Client: The target is the flagellar FliJ protein from Hahella.

Target sequence: MSAKRRIKALEITRTTTSIKLFRELEQVQALHEQYSALVNKIQRIDTEIEYSEIALRKFQTPGAACDINDLILIQGVLKELNFRRNEVAGLMEEMHEALQEHRLDVALLRRRREELDKRKKLVIASEEALRNNKLDTELSELRRSQKL

Starting binder: MDAFDRVLDELEPQIVSPEPREYLERVRRARRNLKANGADPEFIRFFERFWIRMLRRKIRASR

This is the structural model for those sequences.
């Protein structure tokens, strides 16, 4: 395969790699935004749990206006909030795993692009060296033939 | 009449079974007791939104 064809093939492969890299970076950003939204959701749930725990303590204060149905109602809120917290935490774990996989793919694609750039430089340098040697040989032969 | 009571009044005619009706009564009592116990208005608003959402869910499940 000619050097010209090899360089073109490397350029095509580099372009394909860059397109894949762009797609992976878009995935990383989308997942990071979704993960950040889930972090905010956990923080809000934790605040609501705190509110519910404070309300429960107020009902349990000596002299407080309270009956058992009030406590059951607040404990139901806590049960629901804890259930939701567990769901969000599970989603965060899944998203964290997916994010790490995409970040690894980004790193691998960047390395491949660097390798393609190095190969291209080597092919260009090798072709240039061969051209210069051929030119030197032709000039040397021309000088010899001009001796008369 | 505040917005919370207005929403409960709109939902009450939709209740056709004992469970959501018992829940509605518990919610009214608990809200009154939270206010009597000096609960922060921010706490009360949180519980109001939560309880309305749960009541709507219970009404739908009881149809």
């Amino acid at each position: 395969m000619s050097a010209k064809r090899r360089i073109k093939a490397l350029e095509i492969t580099r372009t394909t790699t860059s397109i894949k890299l762009f797609r992976e970076l878009e995935q990383v950003q989308a997942l990071h935004e979704q993960y950040s939204a889930l972090v905010n959701k956990i923080q809000r749930i934790d605040t609501e749990i705190e509110y519910s725990e404070i309300a429960l303590r107020k009902f349990q204060t000596p002299g407080a206006a309270c009956d058992i149905n009030d406590l059951i109602l607040i404990q139901g809120v806590l049960k629901e909030l804890n259930f939701r917290r567990n769901e969000v935490a599970g989603l965060m774990e899944e998203m964290h795993e997916a994010l790490q996989e995409h970040r690894l793919d980004v790193a691998l694609l960047r390395r491949r692009r660097e390798e393609l750039d190095k190969r291209k430089k080597l092919v260009i340098a090798s072709e240039e060296a061969l051209r210069n040697n051929k030119l030197d040989t032709e000039l040397s032969e021309l000088r010899r033939s001009q001796k008369l | 009449m505040d917005a919370f009571d207005r929403v409960l009044d709109e939902l009450e005619p939709q209740i056709v079974s004992p469970e959501p009706r018992e829940y509605l009564e518990r919610v009214r009592r608990a809200r009154r007791n939270l206010k009597a116990n000096g609960a922060d208005p921010e706490f009360i608003r949180f519980f109001e939104r939560f309880w309305i959402r749960m009541l709507r869910r219970k009404i739908r499940a009881s149809r």

Consultant: All structures and binding outcomes here are computed predictions, and none is an assay result.

Client: Is p.Met54Leu likely to gain or lose affinity?

Consultant: Likely to lose it. Met54, in the binder's third helix, has no steady target contact, and the leucine design has no reliable pose, so contacts don't explain the loss. We keep the starting binder.

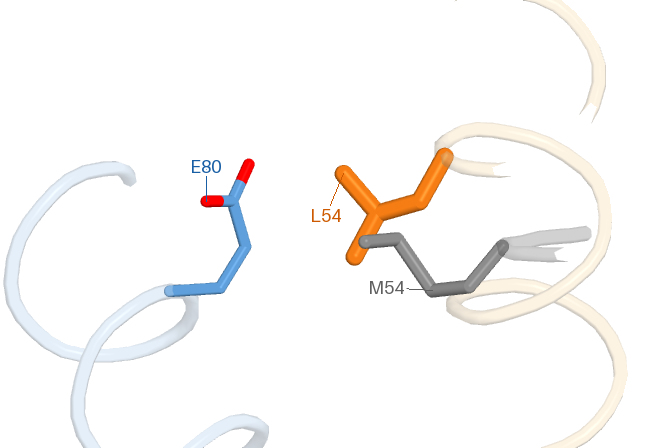
The p.Met54Leu swap near target Glu80, with the old side chain gray, the new one orange and target residues blue. The close-ups each come from a single predicted structure, whose polar contacts are dashed; the text counts only contacts that most of the models share.

Client: Is the binder improved by p.Ala39Ile + p.Phe50Met?

Consultant: It appears so, and this becomes the best design so far. In the binder's loop, Ala39 only grazes target Lys58, whereas the larger isoleucine packs against target Ala55 and Lys58. Met50, in the third helix, keeps phenylalanine's contacts with target Val77 and Glu80. Extra loop packing may help, but neither swap is tested alone.

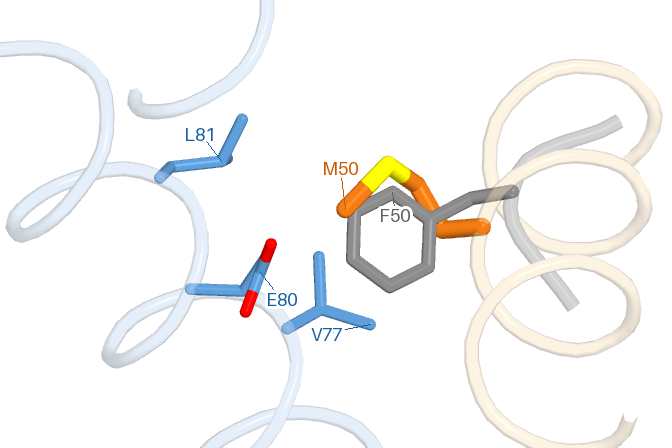
The p.Phe50Met swap with target Val77, Glu80 and Leu81.

Client: Should p.Arg26Ala be considered a gain-of-binding variant?

Consultant: Yes, it is predicted to gain binding, so it carries forward. Arg26, in the binder's second helix, packs against and hydrogen-bonds to target Asn69; alanine just brushes that area. Meanwhile binder Trp51 gains a hydrogen bond to the backbone of target Leu73. Perhaps a short side chain lets the helices settle better.

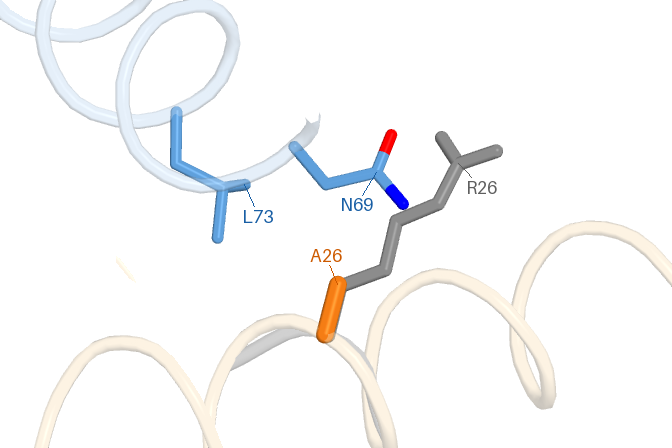
The p.Arg26Ala swap with target Asn69 and Leu73.

Client: Is p.Ala26Lys + p.Asn37Leu a gain-of-affinity change?

Consultant: No, predicted affinity falls below the best design so far. Lys26 restores the hydrogen bond to target Asn69, while binder Trp51 loses its backbone bond. At the end of the second helix, Leu37 packs against target Lys58 and Phe59 but cannot make asparagine's hydrogen bond to the backbone of target Ala65. Either swap could be responsible.

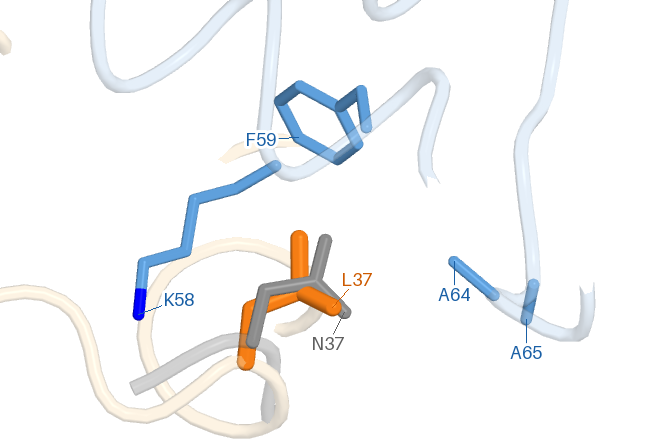
The p.Asn37Leu swap with target Lys58, Phe59, Ala64 and Ala65.

Client: How is affinity likely to change with p.Asn33Met + p.Phe43Trp + p.Trp51Asp?

Consultant: It is likely to drop sharply, and no dependable pose emerges. The swaps remove binder Asn33's hydrogen bond to target Asp70, enlarge the ring lying against target Tyr51, and put a charge where binder Trp51 covers target Leu73 and Val77. Burying aspartate on that hydrophobic patch is plausibly costly, though its share is unknown.

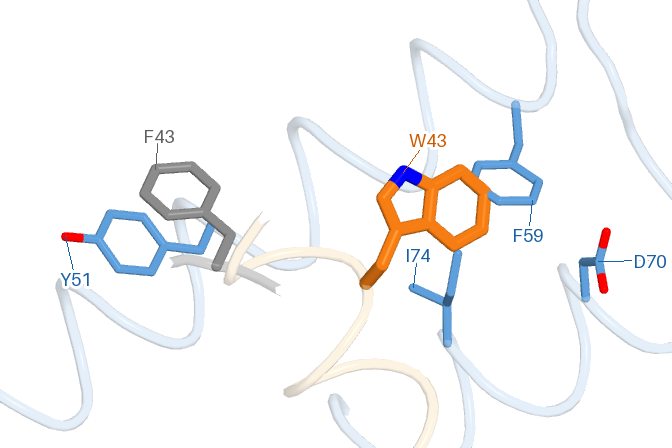
The p.Phe43Trp swap, laid onto the earlier design's pose, with target Tyr51, Phe59, Asp70 and Ile74.

Client: Does p.Ile39Val + p.Arg53Ser + p.Arg57Leu improve the binder?

Consultant: It appears not; predicted binding worsens. The shorter Val39 keeps target Ala55 but stops packing against target Lys58. In the third helix, Ser53 removes a positive charge near target Arg84, while Leu57 gives up the salt bridge to target Glu80. The lost packing and bridge may outweigh any relief from repulsion.

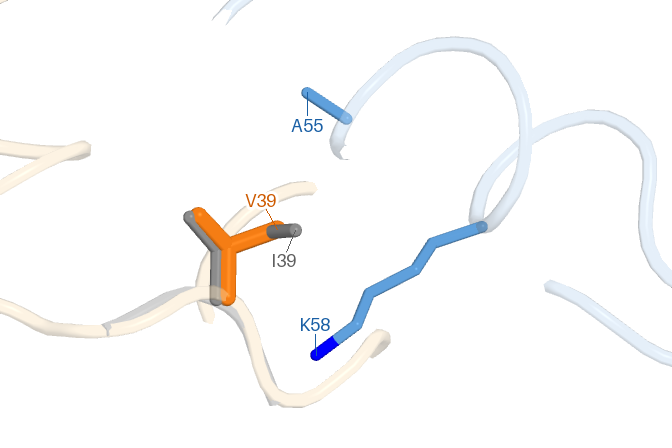
The p.Ile39Val swap with target Ala55 and Lys58.

Client: Would p.Arg29Lys + p.Phe46Pro + p.Arg53Gln count as a gain-of-binding variant?

Consultant: No, it loses binding in the prediction, even though Lys29 forms a salt bridge with target Asp67 and Gln53 hydrogen-bonds to target Arg84. Binder Phe46 spans target Glu48, Val77 and Leu81, whereas proline reaches only target Glu48 and Tyr51. Proline also tends to disrupt helices, making it the likeliest suspect.

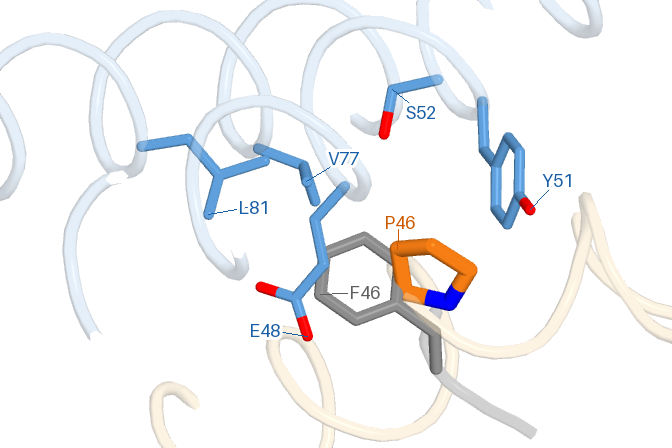
The p.Phe46Pro swap with target Glu48, Tyr51, Val77 and Leu81.

Client: Is p.Arg29Tyr a gain-of-affinity swap?

Consultant: No, computed affinity is about the same, so Arg29 stays. From the second helix, arginine only skims target Asp67, Asn69 and Asp70, and tyrosine skims just the last. This position seems peripheral.

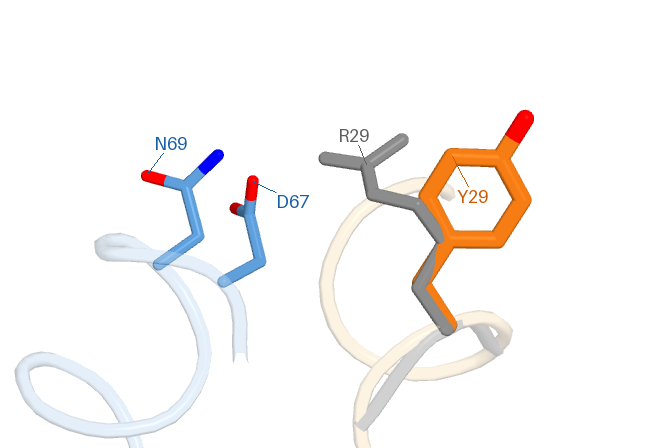
The p.Arg29Tyr swap with target Asp67 and Asn69.

Client: Should I expect p.Asn37Tyr + p.Phe43Met to gain or lose affinity?

Consultant: Expect a loss. Tyr37 still packs against target Ala65 but lacks the backbone hydrogen bond, and binder Asn33 loses its packing on target Phe59 and Ala65. Met43 contacts target Ala55 instead of Tyr51. Both designs replacing Asn37 fare worse, suggesting its small amide suits this target loop, although each includes another swap.

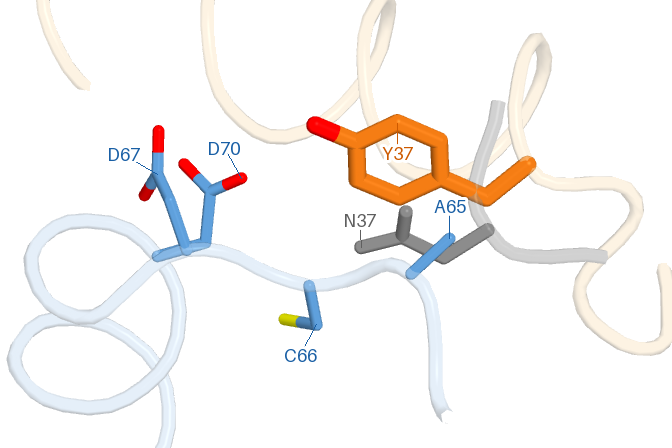
The p.Asn37Tyr swap, with the old binder laid onto the new pose, beside target Ala65, Cys66, Asp67 and Asp70.

Client: Is the binder better with p.Ala30Gly + p.Met50Gly + p.Arg53His?

Consultant: It appears not; modelled binding is far worse, with no trustworthy pose. Glycines strip away binder Ala30's packing against target Asp70 and Met50's against target Val77 and Glu80, and may loosen both helices. The effect of His53, replacing the arginine near target Arg84, cannot be separated out.

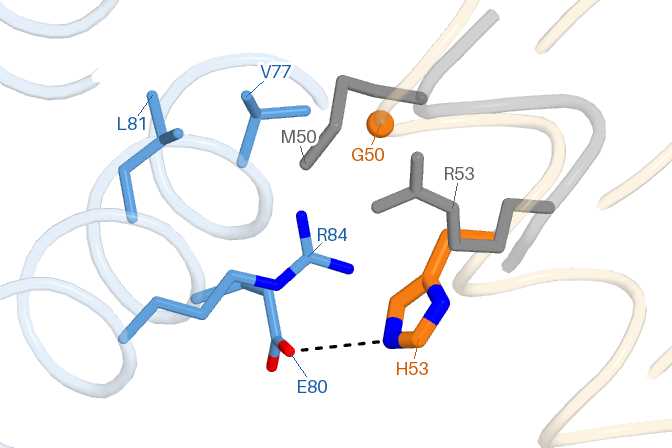
The p.Met50Gly and p.Arg53His swaps with target Val77, Glu80, Leu81 and Arg84.

Client: Does p.Glu42Arg qualify as a gain-of-binding variant?

Consultant: No, it is predicted to be neutral, and Glu42 stays. Neither side chain, early in the third helix, holds a steady target contact here, which may be why reversing the charge matters little.

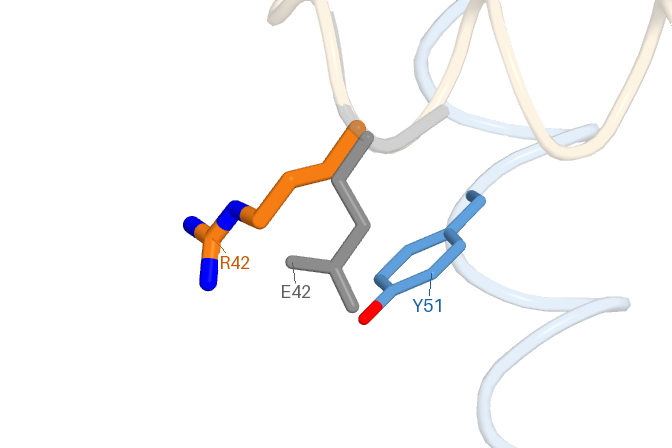
The p.Glu42Arg swap near target Tyr51.

Client: Does p.Phe43Tyr raise affinity?

Consultant: No, predicted affinity is essentially unchanged. Tyrosine keeps the packing against target Tyr51 and adds target Ile54, while binder Glu42 gains a hydrogen bond to that same target tyrosine. These additions bring no clear benefit, so the swap is left out.

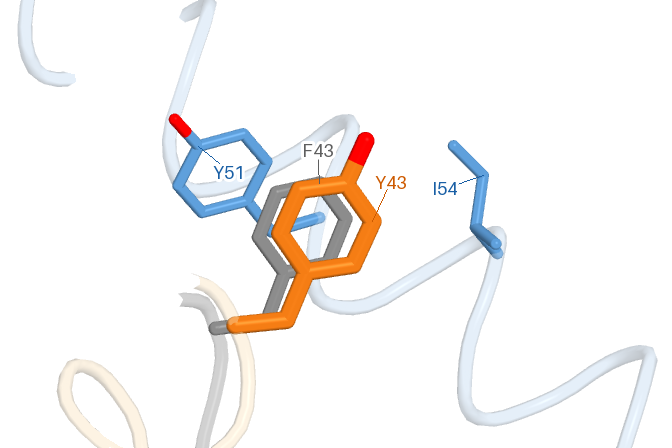
The p.Phe43Tyr swap with target Tyr51 and Ile54.

Client: Is p.Val27Ala + p.Phe43Ile + p.Trp51Phe likely to gain or lose affinity?

Consultant: Likely to gain, making this the best design so far. Binder Phe51 still covers target Leu73 and Val77, without tryptophan's backbone hydrogen bond, and Ala27 eases away from target Leu73. Ile43 packs against target Tyr51 and Ile54, and binder Glu42 hydrogen-bonds to target Tyr51. Smaller hydrophobic side chains may fit more comfortably, but no single swap can take the credit.

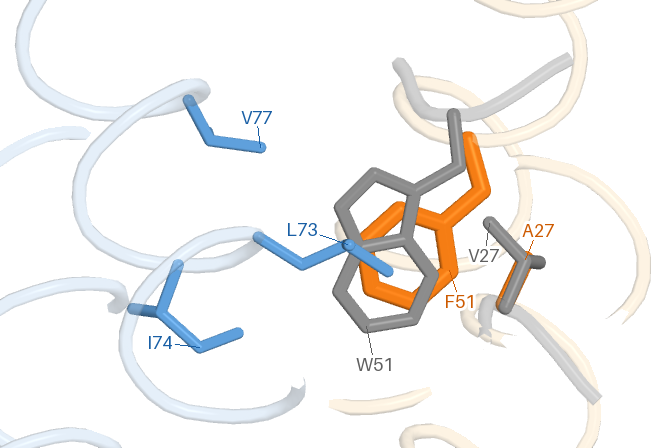
The p.Trp51Phe and p.Val27Ala swaps with target Leu73, Ile74 and Val77.

Client: Is this binder improved by p.Met54Leu?

Consultant: It appears not; predicted binding hardly changes, so Met54 stays. Methionine now packs against target Val77, and leucine trades that for target Glu80. The same swap hurts the starting binder, so its effect seems to depend on the surrounding residues.

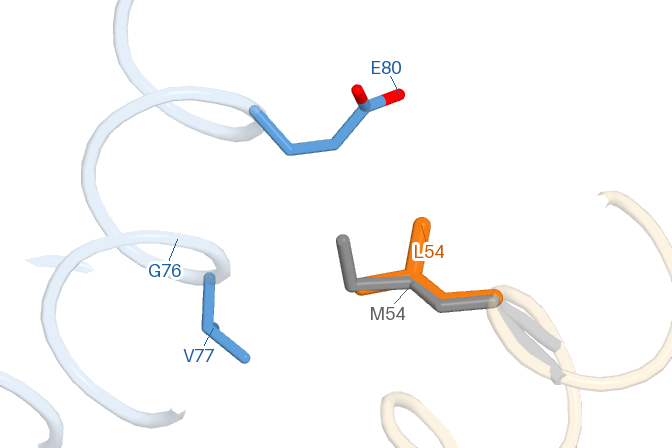
The p.Met54Leu swap with target Gly76, Val77 and Glu80.

Client: Should p.Arg31Ser + p.Phe47Leu be considered a gain-of-binding variant?

Consultant: No, computed binding is neutral, and neither swap is kept. Binder position 31 has no steady target contact either way. In the third helix, Phe47 touches target Tyr51, Ser52, Ala55, Ile74 and Val77, while leucine retains only target Ser52 and Ile74. The contacts don't explain why that costs so little.

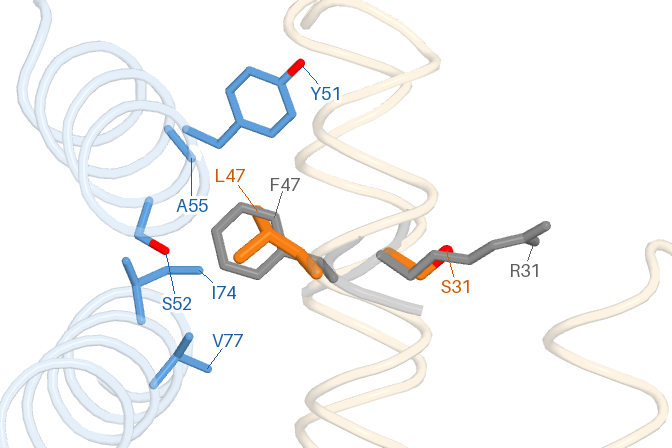
The p.Phe47Leu and p.Arg31Ser swaps with target Tyr51, Ser52, Ala55, Ile74 and Val77.

Client: Is p.Glu22Ala + p.Phe47Leu a gain-of-affinity change?

Consultant: No, modelled affinity stays level with the best design so far. Binder position 22 makes no lasting contact before or after, and Leu47 packs against target Ile74 alone. Again, a smaller hydrophobic side chain seems sufficient there.

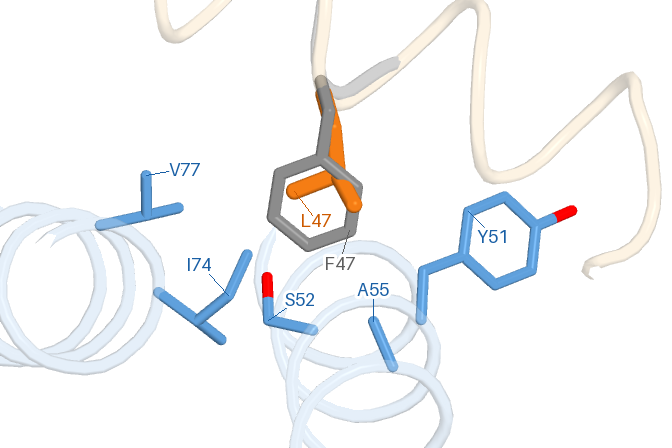
The p.Phe47Leu swap with target Tyr51, Ser52, Ala55, Ile74 and Val77.

Client: Which way is affinity likely to go with p.Phe46Arg + p.Arg57Tyr?

Consultant: Likely far down, with no reliable pose. Arg46 puts a charge where phenylalanine lies across target Glu48, Tyr51, Val77 and Leu81, a largely hydrophobic surface. Tyr57 cannot form the salt bridge to target Glu80. Either loss could matter.

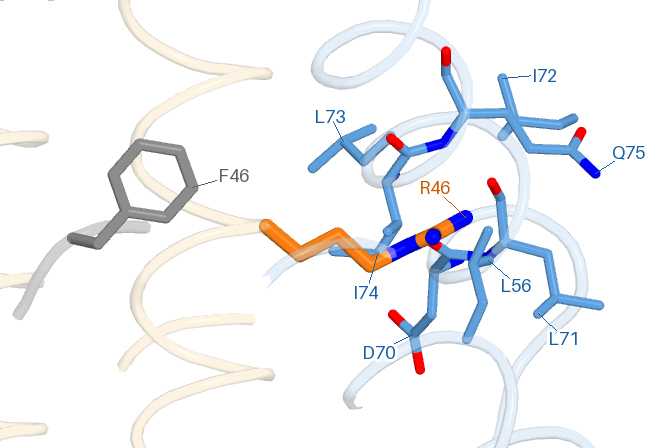
The p.Phe46Arg swap, laid onto the earlier design's pose, with target Leu56 and Asp70 through Gln75.

Client: Does p.Glu42Arg improve this binder?

Consultant: It appears not; the prediction barely moves. Glu42 now packs against and hydrogen-bonds to target Tyr51, whereas arginine scarcely reaches it. That bond therefore seems dispensable.

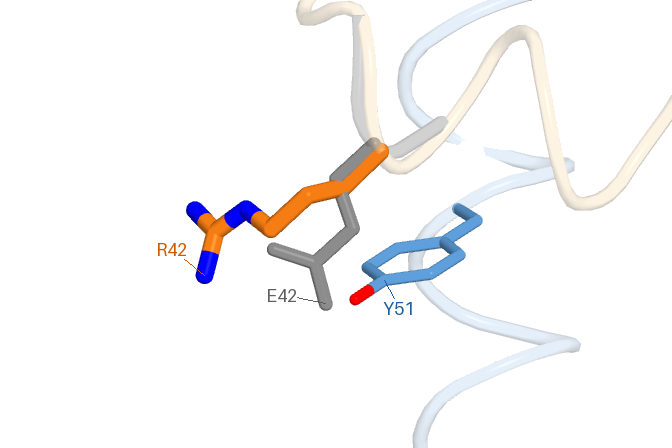
The p.Glu42Arg swap with target Tyr51.

Client: Which design is best overall?

Consultant: The one carrying p.Arg26Ala + p.Val27Ala + p.Ala39Ile + p.Phe43Ile + p.Phe50Met + p.Trp51Phe. It is predicted to bind far better than the starting binder, with a confidently modelled interface.

Its sequence: MDAFDRVLDELEPQIVSPEPREYLEAARRARRNLKANGIDPEIIRFFERMFIRMLRRKIRASR

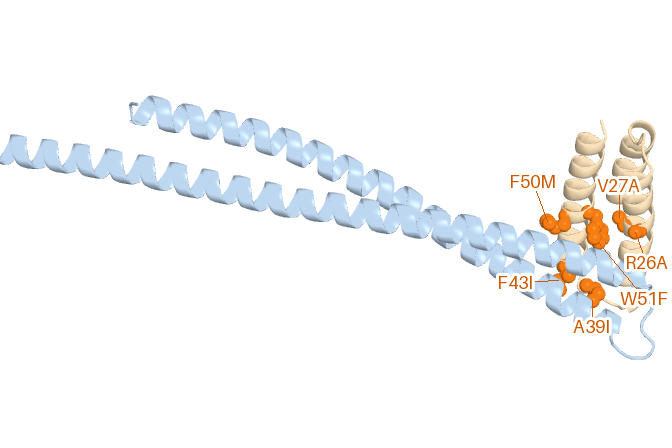
The final complex, with the target pale blue, the binder pale orange and side chains that differ from the start as orange spheres.

Client: What does this target want from a binder?

Consultant: The predictions favor a hydrophobic face on the binder's third helix, with Ile43, Phe46, Met50, Phe51 and phenylalanine or leucine at 47 covering target Tyr51, Ile54, Leu73, Ile74, Val77 and Leu81. They also favor small side chains at binder positions 26, 27 and 30, and isoleucine at 39 against target Lys58.

The favored polar anchors are binder Asn33 to target Asp70, Asn37 to the backbone of target Ala65, and Arg57 to target Glu80. Binder positions 22, 29, 31 and 42 look tolerant.

The predictions argue against charges at binder positions 46 and 51, proline or glycine in the contacting helices, and replacing those anchors, although these warnings rest on combined swaps. An added hydrogen bond alone does not reliably improve predicted binding.